# Reading an antibody interface with a DUF1659 protein

The starting design is an antibody Fv that sits across a helix, a loop and neighbouring strands of its target, a DUF1659 domain-containing protein from Sporomusaceae. Every structure and outcome here is computed, and nothing has been measured.

Target sequence: MAVVKVPQNSTIAVKLQKGVTTSGSPAYVTRNYTCKPAATDQDMFDVAVALMGLQSYPVADITRVDNANLISE

Starting design: VH: QVQLVQSGAEVKKPGASVKVSCKASGYTFTYYKMHWVRQAPGQGLEWMGYILFKVGLTKYAQNFQDRVTMTRDTSISTAYMELSRLRSDDTAVYYCARDDIFSPIRGFEYWGQGTTVTVSS VL: DIVMSQSPSSLSASVGDRVTITCKSSQSLPPDDDIRSDIAWYQQKPGKSPKLLIYWQAIRASGVPDRFSGSGSGTDFTLTISSLQPEDFATYYCQQDRKSPTFGQGTKLEIK

A model of the two together, with the target as the first chain:
Amino acid sequence: MAVVKVPQNSTIAVKLQKGVTTSGSPAYVTRNYTCKPAATDQDMFDVAVALMGLQSYPVADITRVDNANLISE
Amino acid sequence: QVQLVQSGAEVKKPGASVKVSCKASGYTFTYYKMHWVRQAPGQGLEWMGYILFKVGLTKYAQNFQDRVTMTRDTSISTAYMELSRLRSDDTAVYYCARDDIFSPIRGFEYWGQGTTVTVSS
Amino acid sequence: DIVMSQSPSSLSASVGDRVTITCKSSQSLPPDDDIRSDIAWYQQKPGKSPKLLIYWQAIRASGVPDRFSGSGSGTDFTLTISSLQPEDFATYYCQQDRKSPTFGQGTKLEIK
């Protein structure tokens, strides 16, 4: 009997700079997208970049969060 | 440093097409929007559209939607703007301008030198 | 599209003067009280490409003298040159880029 990792859907978090505060600090907004666990990091990065066509804010970073269940077989 | 070098001046007749090139050199990132902006003699700046260089996605200003095509060749770091069915009021200087999507600088930091297109009968 | 309206269309001033150029948007930019608007200002000299001066409403681009400053909120935005120099003869454009960029019509600054 072994513990196995069962991948779940991943989250791509795109952190965008929406502005600058009056004190001069960057202000951010994060938009989350769901992707299949098998999607490659490069494909997801390019998808996040393509979403720039729907809005104009510059990208501060792109983060992938992978989720998985651990189960006993 | 990024430099944008555009193709040379063009003289065209009404009804023809023009294709202007814009080559990026120096430190070149592939994750940017290449904007095209034109300026008629004695007039202000008019945004025409952009191409998202890495993936080829385009967005056009409504006034140009049916006549403009923006493309790129990633192997030579070059963006293109083609304007069809030219009229005399398309006479202008056409600029490319680069907008880096990861840069902390907001706005068009890098501009080409401009390409003069003259449309006359 | 968001329309940017500049005023004045032209002005004349002397070296050392304080100059203010106004830009008005057809829609409020942006909605948050403590967030500066996505406004850029460009300088263009005859026969030359535009040069970025100010972005995020008030941040000077690299190499831009501190006599240039930006301010504003909501629909009203200004570029100020605190002490005009001979090299400041140019046309100035405001720009917004909330979804797609649009430019003001330009303000031609002539030095007496």

Binder residues are marked heavy or light and numbered sequentially along each chain, not by an antibody scheme. Unmarked residues belong to the target.

Heavy Y31, L52, V55, I101 and F102 cover a nonpolar helical face formed by target F45, V49 and A50. The light chain holds the stretch from target Q17 to T22, with light W56 lying across the strand. Both chains meet at the target loop around S56, where they form hydrogen bonds.

## 1. Light D38I

What happens when an acidic residue in CDR-L1 becomes nonpolar?

With light D38I, the modelled interaction gets stronger, and this mutant becomes the running best. The aspartate only grazes target S56, whereas isoleucine rests against both S56 and Y57. Nearby, light K99 gains a backbone hydrogen bond to S56 and heavy R106 loses a hydrogen bond to it. A branched hydrocarbon probably suits the space beside the tyrosine ring better than a charge does.

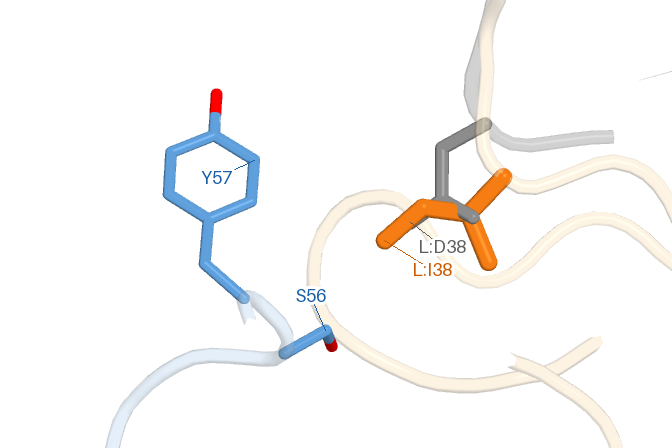
Light D38I beside target S56 and Y57, with the old side chain gray, the new one orange and target residues blue. Here and below, any dashes link polar atoms that lie close in one sampled model; the description keeps to bonds found in a majority of the models.

## 2. Light D34K + W56T

How does a charge reversal in CDR-L1 combine with a smaller residue in CDR-L2?

Light D34K + W56T ranks far worse than the running best. Beforehand, light D34 only brushes target T21 and T22, while light W56 covers Q17, K18, G19, V20 and P58. The mutant cannot be placed reliably, so its contacts are unknown. Losing the broad ring is the likelier cause, though the pair does not separate the edits.

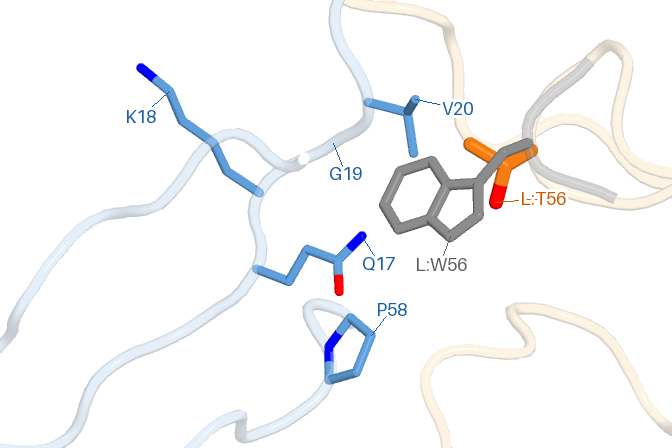
Light W56T with target Q17, K18, G19, V20 and P58.

## 3. Heavy Y31L + light D34I

What follows when each chain trades a polar group for hydrocarbon?

Heavy Y31L + light D34I is expected to hurt and is not kept. In CDR-H1, leucine still meets target F45 and V49 but cannot make tyrosine's hydrogen bonds to Q42 and D46. Light I34 forms a backbone hydrogen bond with T22. Elsewhere, heavy K54 gains a salt bridge to D46, and heavy F102 loses contact with V49. The losses along the helix may outweigh the gains, but neither edit is tested alone.

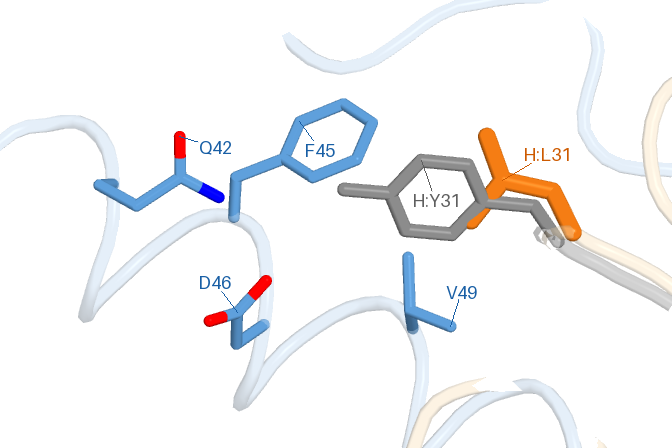
Heavy Y31L with target Q42, F45, D46 and V49.

## 4. Light W56E + D97L

How does the design respond to adding an acid in CDR-L2 and removing one from CDR-L3?

The modelled interaction gets much weaker with light W56E + D97L, so the running best stands. The edits remove the tryptophan spanning the target strand and P58, along with an aspartate that hydrogen-bonds to S56. No trustworthy pose emerges. Glutamate could in principle pair with target K18, but it probably makes a poor substitute for a flat ring. Either edit may contribute.

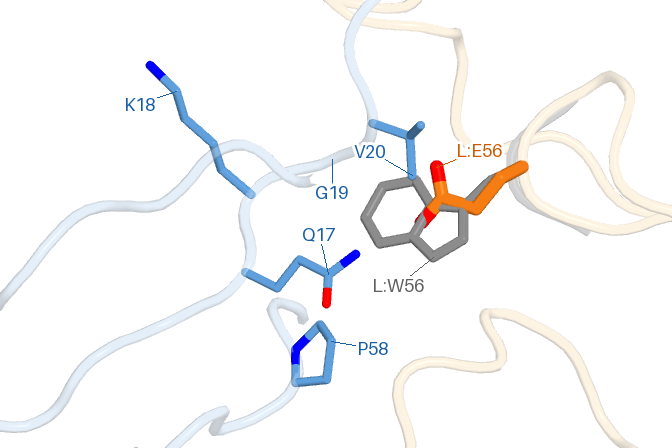
Light W56E with target Q17, K18, G19, V20 and P58.

## 5. Light R36F

What does an aromatic ring do in place of this CDR-L1 arginine?

Light R36F ranks about the same and is not carried forward. Phenylalanine keeps the backbone hydrogen bond and packing with target V20, and it leans on T22 where arginine hydrogen-bonds to that residue's backbone. Light D32 also picks up a salt bridge to K18. These exchanges appear to balance.

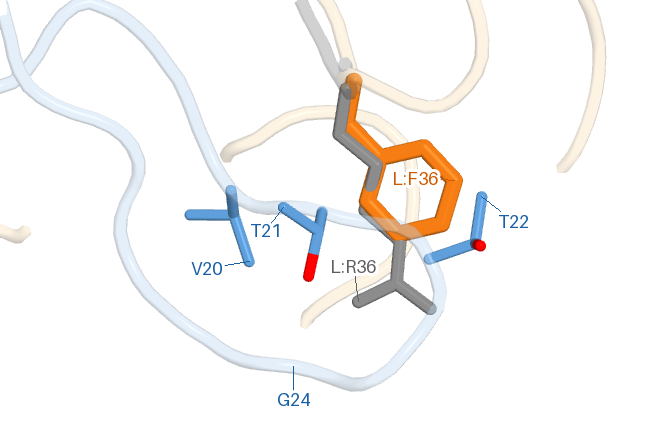
Light R36F with target V20, T21, T22 and G24.

## 6. Light R36Y

What if the ring at that position carries a hydroxyl?

Light R36Y leaves the ranking essentially unchanged, and arginine stays. Tyrosine has no consistent contact with the target, giving up arginine's links to V20 and T22. The contacts do not explain why this costs so little.

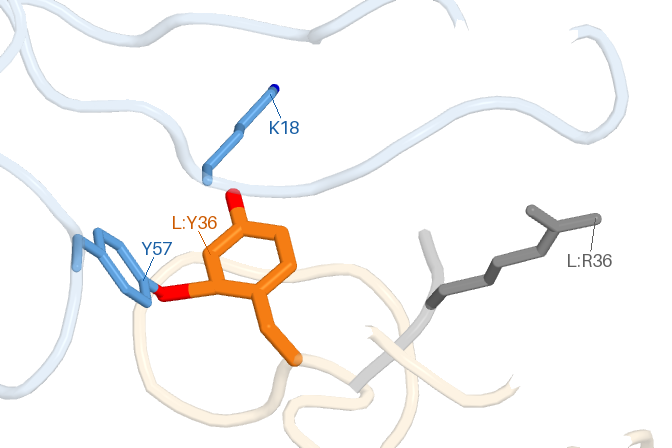
Light R36Y, with the old binder laid onto the new pose and target K18 and Y57 drawn.

## 7. Heavy V55F + light R98K

What comes of enlarging a CDR-H2 side chain while swapping basic residues in CDR-L3?

Heavy V55F + light R98K ranks better, and both edits join the running best. Valine reaches only target A50, but phenylalanine spreads over D46, V49 and A50. Light K98 retains the backbone hydrogen bond to S56 and loses arginine's bond to Y57. Wider coverage of the helix is a plausible explanation, although the gain belongs to the pair.

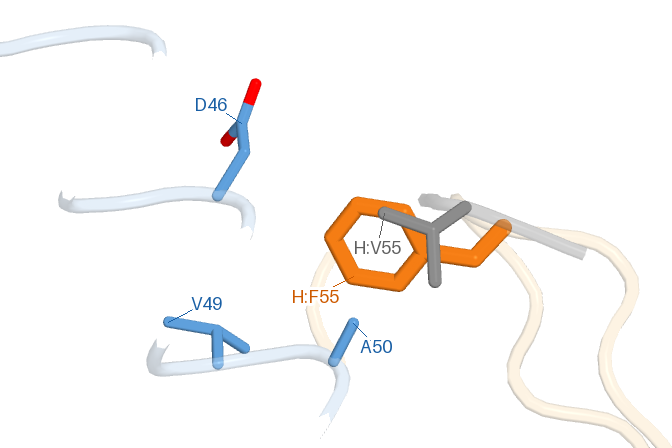
Heavy V55F with target D46, V49 and A50.

## 8. Heavy I101V + light R36L

How do shorter side chains in CDR-H3 and CDR-L1 fare together?

Heavy I101V + light R36L weakens the modelled interaction and is dropped. Both positions keep their backbone pairing, with target V59 and V20 respectively. However, heavy V101 no longer reaches V49, and light L36 loses the packing and hydrogen bond at T22. Since light position 36 tolerates other replacements, the trimmed isoleucine is the more likely cause, but this is unproven.

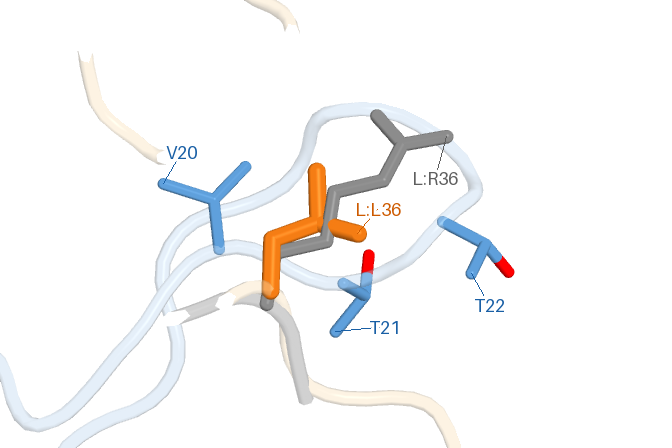
Light R36L with target V20, T21 and T22.

## 9. Heavy K54R + light I35L

What is the effect of a conservative swap on each chain?

Heavy K54R + light I35L ranks about level with the running best, which stays. Arginine forms a salt bridge with target D46, which lysine scarcely reaches in the running best. Leucine adds K18 and A27 to isoleucine's contacts with G19 and T21. Light D34 loses its backbone bond to T22, which may offset these additions.

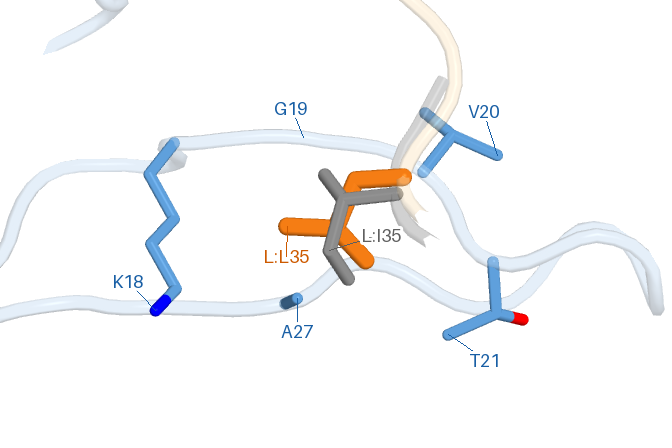
Light I35L with target K18, G19, V20, T21 and A27.

## 10. Heavy R106K

How does lysine compare with arginine in CDR-H3?

Heavy R106K is expected to make little difference and is not adopted. Lysine preserves the hydrogen bond to the backbone of target S56 and the contact with P58, and it also lies against S56. Either long, basic side chain seems able to serve here.

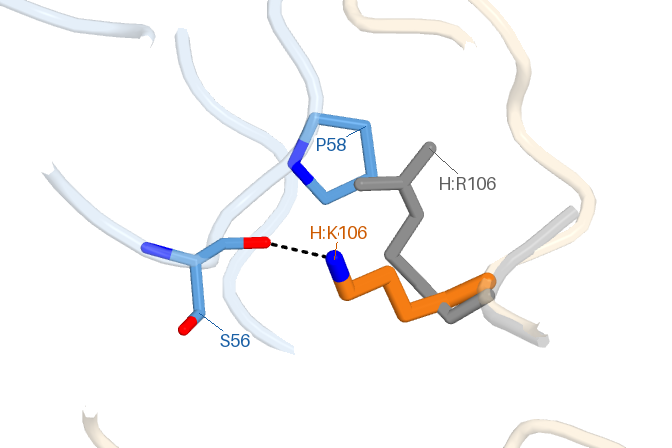
Heavy R106K with target S56 and P58.

## 11. Light W56L

What happens when the CDR-L2 tryptophan becomes another hydrophobic residue?

Light W56L ranks far worse, so tryptophan remains. Leucine holds only target V20, losing Q17, K18, G19 and P58. Other packing goes too: heavy F102 with I62, light R36 with T22, and light I38 with S56, although heavy R106 gains Y57. This single edit suggests that hydrophobicity is not enough, and that the ring's breadth helps seat the whole Fv.

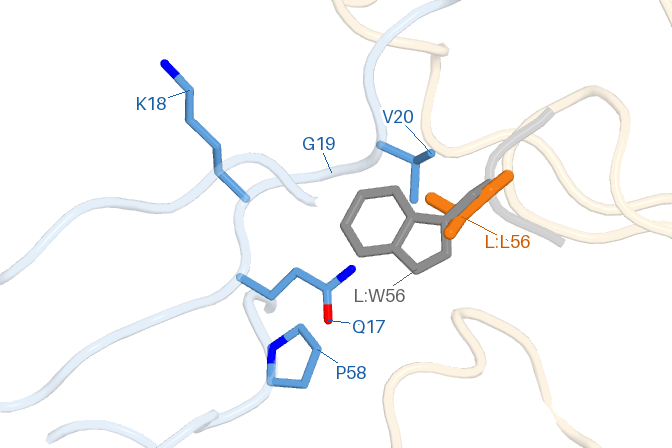
Light W56L with target Q17, K18, G19, V20 and P58.

## 12. Light I35L + Q57T

What does the CDR-L1 leucine do when paired with an edit in CDR-L2?

The modelled interaction holds roughly steady with light I35L + Q57T, and neither edit is kept. Leucine again extends its contacts to target K18 and A27, while light position 57 has no lasting contact before or after. Backbone hydrogen bonds from light D34 to T22 and from light K99 to S56 disappear, perhaps cancelling the extra packing.

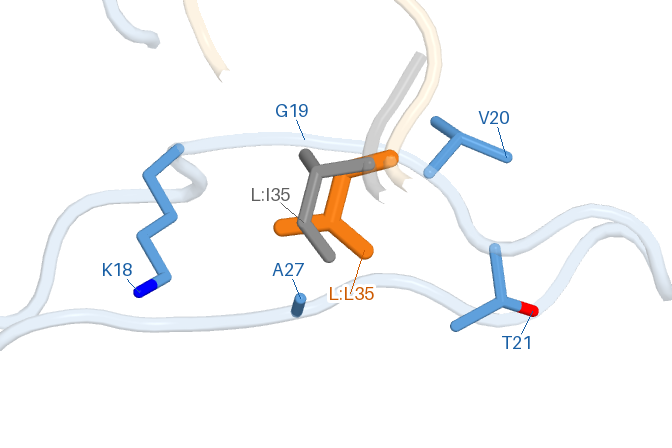
Light I35L in this mutant, with target K18, G19, V20, T21 and A27.

## 13. Heavy S103D

How does an added negative charge in CDR-H3 affect the design?

Heavy S103D ranks much the same, leaving the running best in place. Serine and aspartate both merely skim target P58, so the charge probably lies too far out to matter.

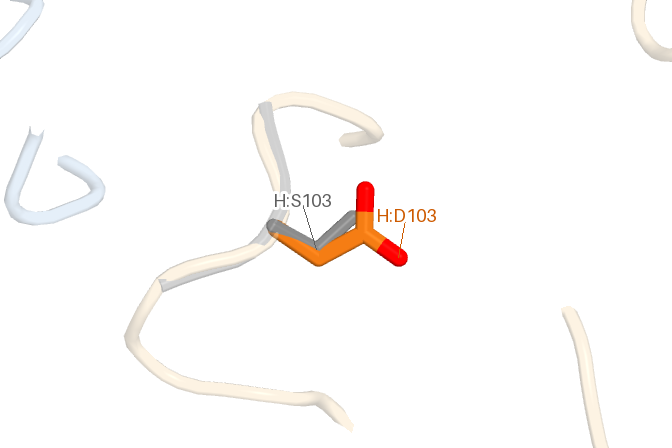
Heavy S103D, with no target residue close enough to be drawn.

## 14. Heavy F55T

What results from a small, polar residue at this CDR-H2 position?

Heavy F55T is expected to hurt, and phenylalanine is retained. Its packing against target D46, V49 and A50 shrinks to a glancing contact with A50, and heavy Y31 loses its hydrogen bond to D46. This supports the idea that the ring contributes by covering the helix.

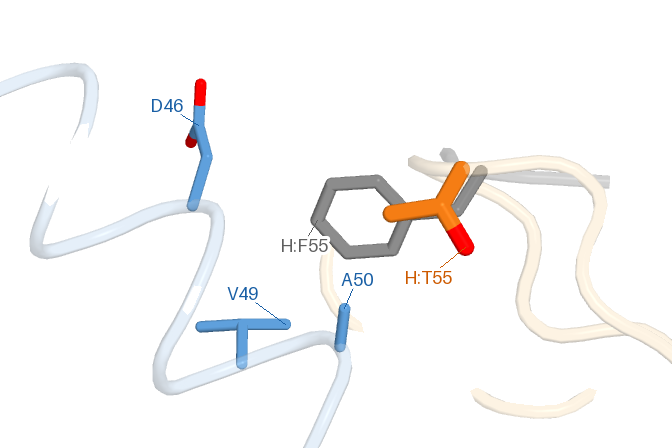
Heavy F55T with target D46, V49 and A50.

## 15. Light D34H

What does histidine do in place of this CDR-L1 aspartate?

Light D34H brings no clear change in rank and is not kept. Both residues make a backbone-to-backbone hydrogen bond with target T22. That bond uses no side-chain atoms, which probably explains the tolerance.

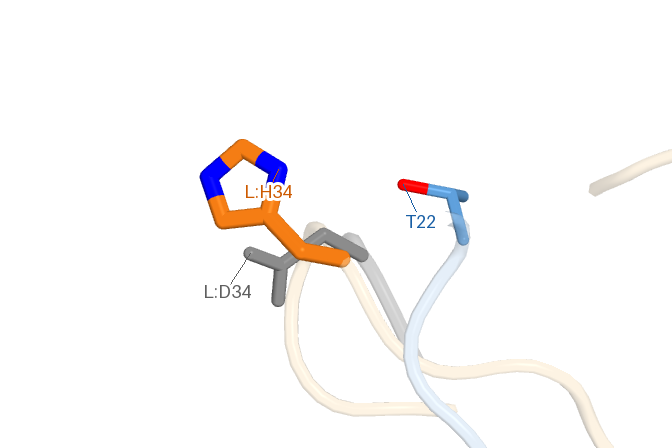
Light D34H with target T22.

## The resulting design

The overall best is mutant 7, carrying heavy V55F + light D38I + light R98K. It ranks far better than the start, and its interface is predicted with moderate confidence.

Final design: VH: QVQLVQSGAEVKKPGASVKVSCKASGYTFTYYKMHWVRQAPGQGLEWMGYILFKFGLTKYAQNFQDRVTMTRDTSISTAYMELSRLRSDDTAVYYCARDDIFSPIRGFEYWGQGTTVTVSS VL: DIVMSQSPSSLSASVGDRVTITCKSSQSLPPDDDIRSIIAWYQQKPGKSPKLLIYWQAIRASGVPDRFSGSGSGTDFTLTISSLQPEDFATYYCQQDKKSPTFGQGTKLEIK

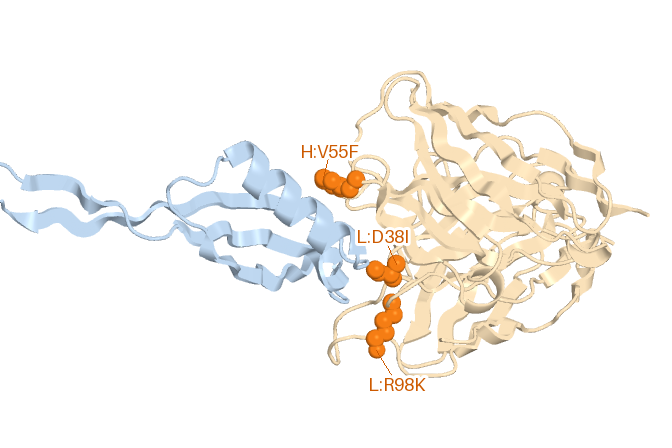
The whole final complex, with the target pale blue, the binder pale orange and side chains that differ from the start as orange spheres.

## What this target wants from a binder

The predictions favor broad nonpolar contact on the target's strand, helix and loop. The clearest preference is tryptophan at light 56, spanning target Q17 to V20 and P58. On the helix, they favor phenylalanine at heavy 55, and at the loop, isoleucine over aspartate at light 38. Heavy Y31 and I101 look worth keeping, though the evidence comes from paired edits. Heavy F102 also packs widely but is never varied.

Light positions 34 and 36 make backbone hydrogen bonds and accept some quite different side chains. Conservative swaps at heavy 54, heavy 106 and light 35 add contacts without improving the rank. The predictions argue most against shrinking light W56, even to another hydrophobic residue, and also against giving up coverage of target D46, V49 and A50.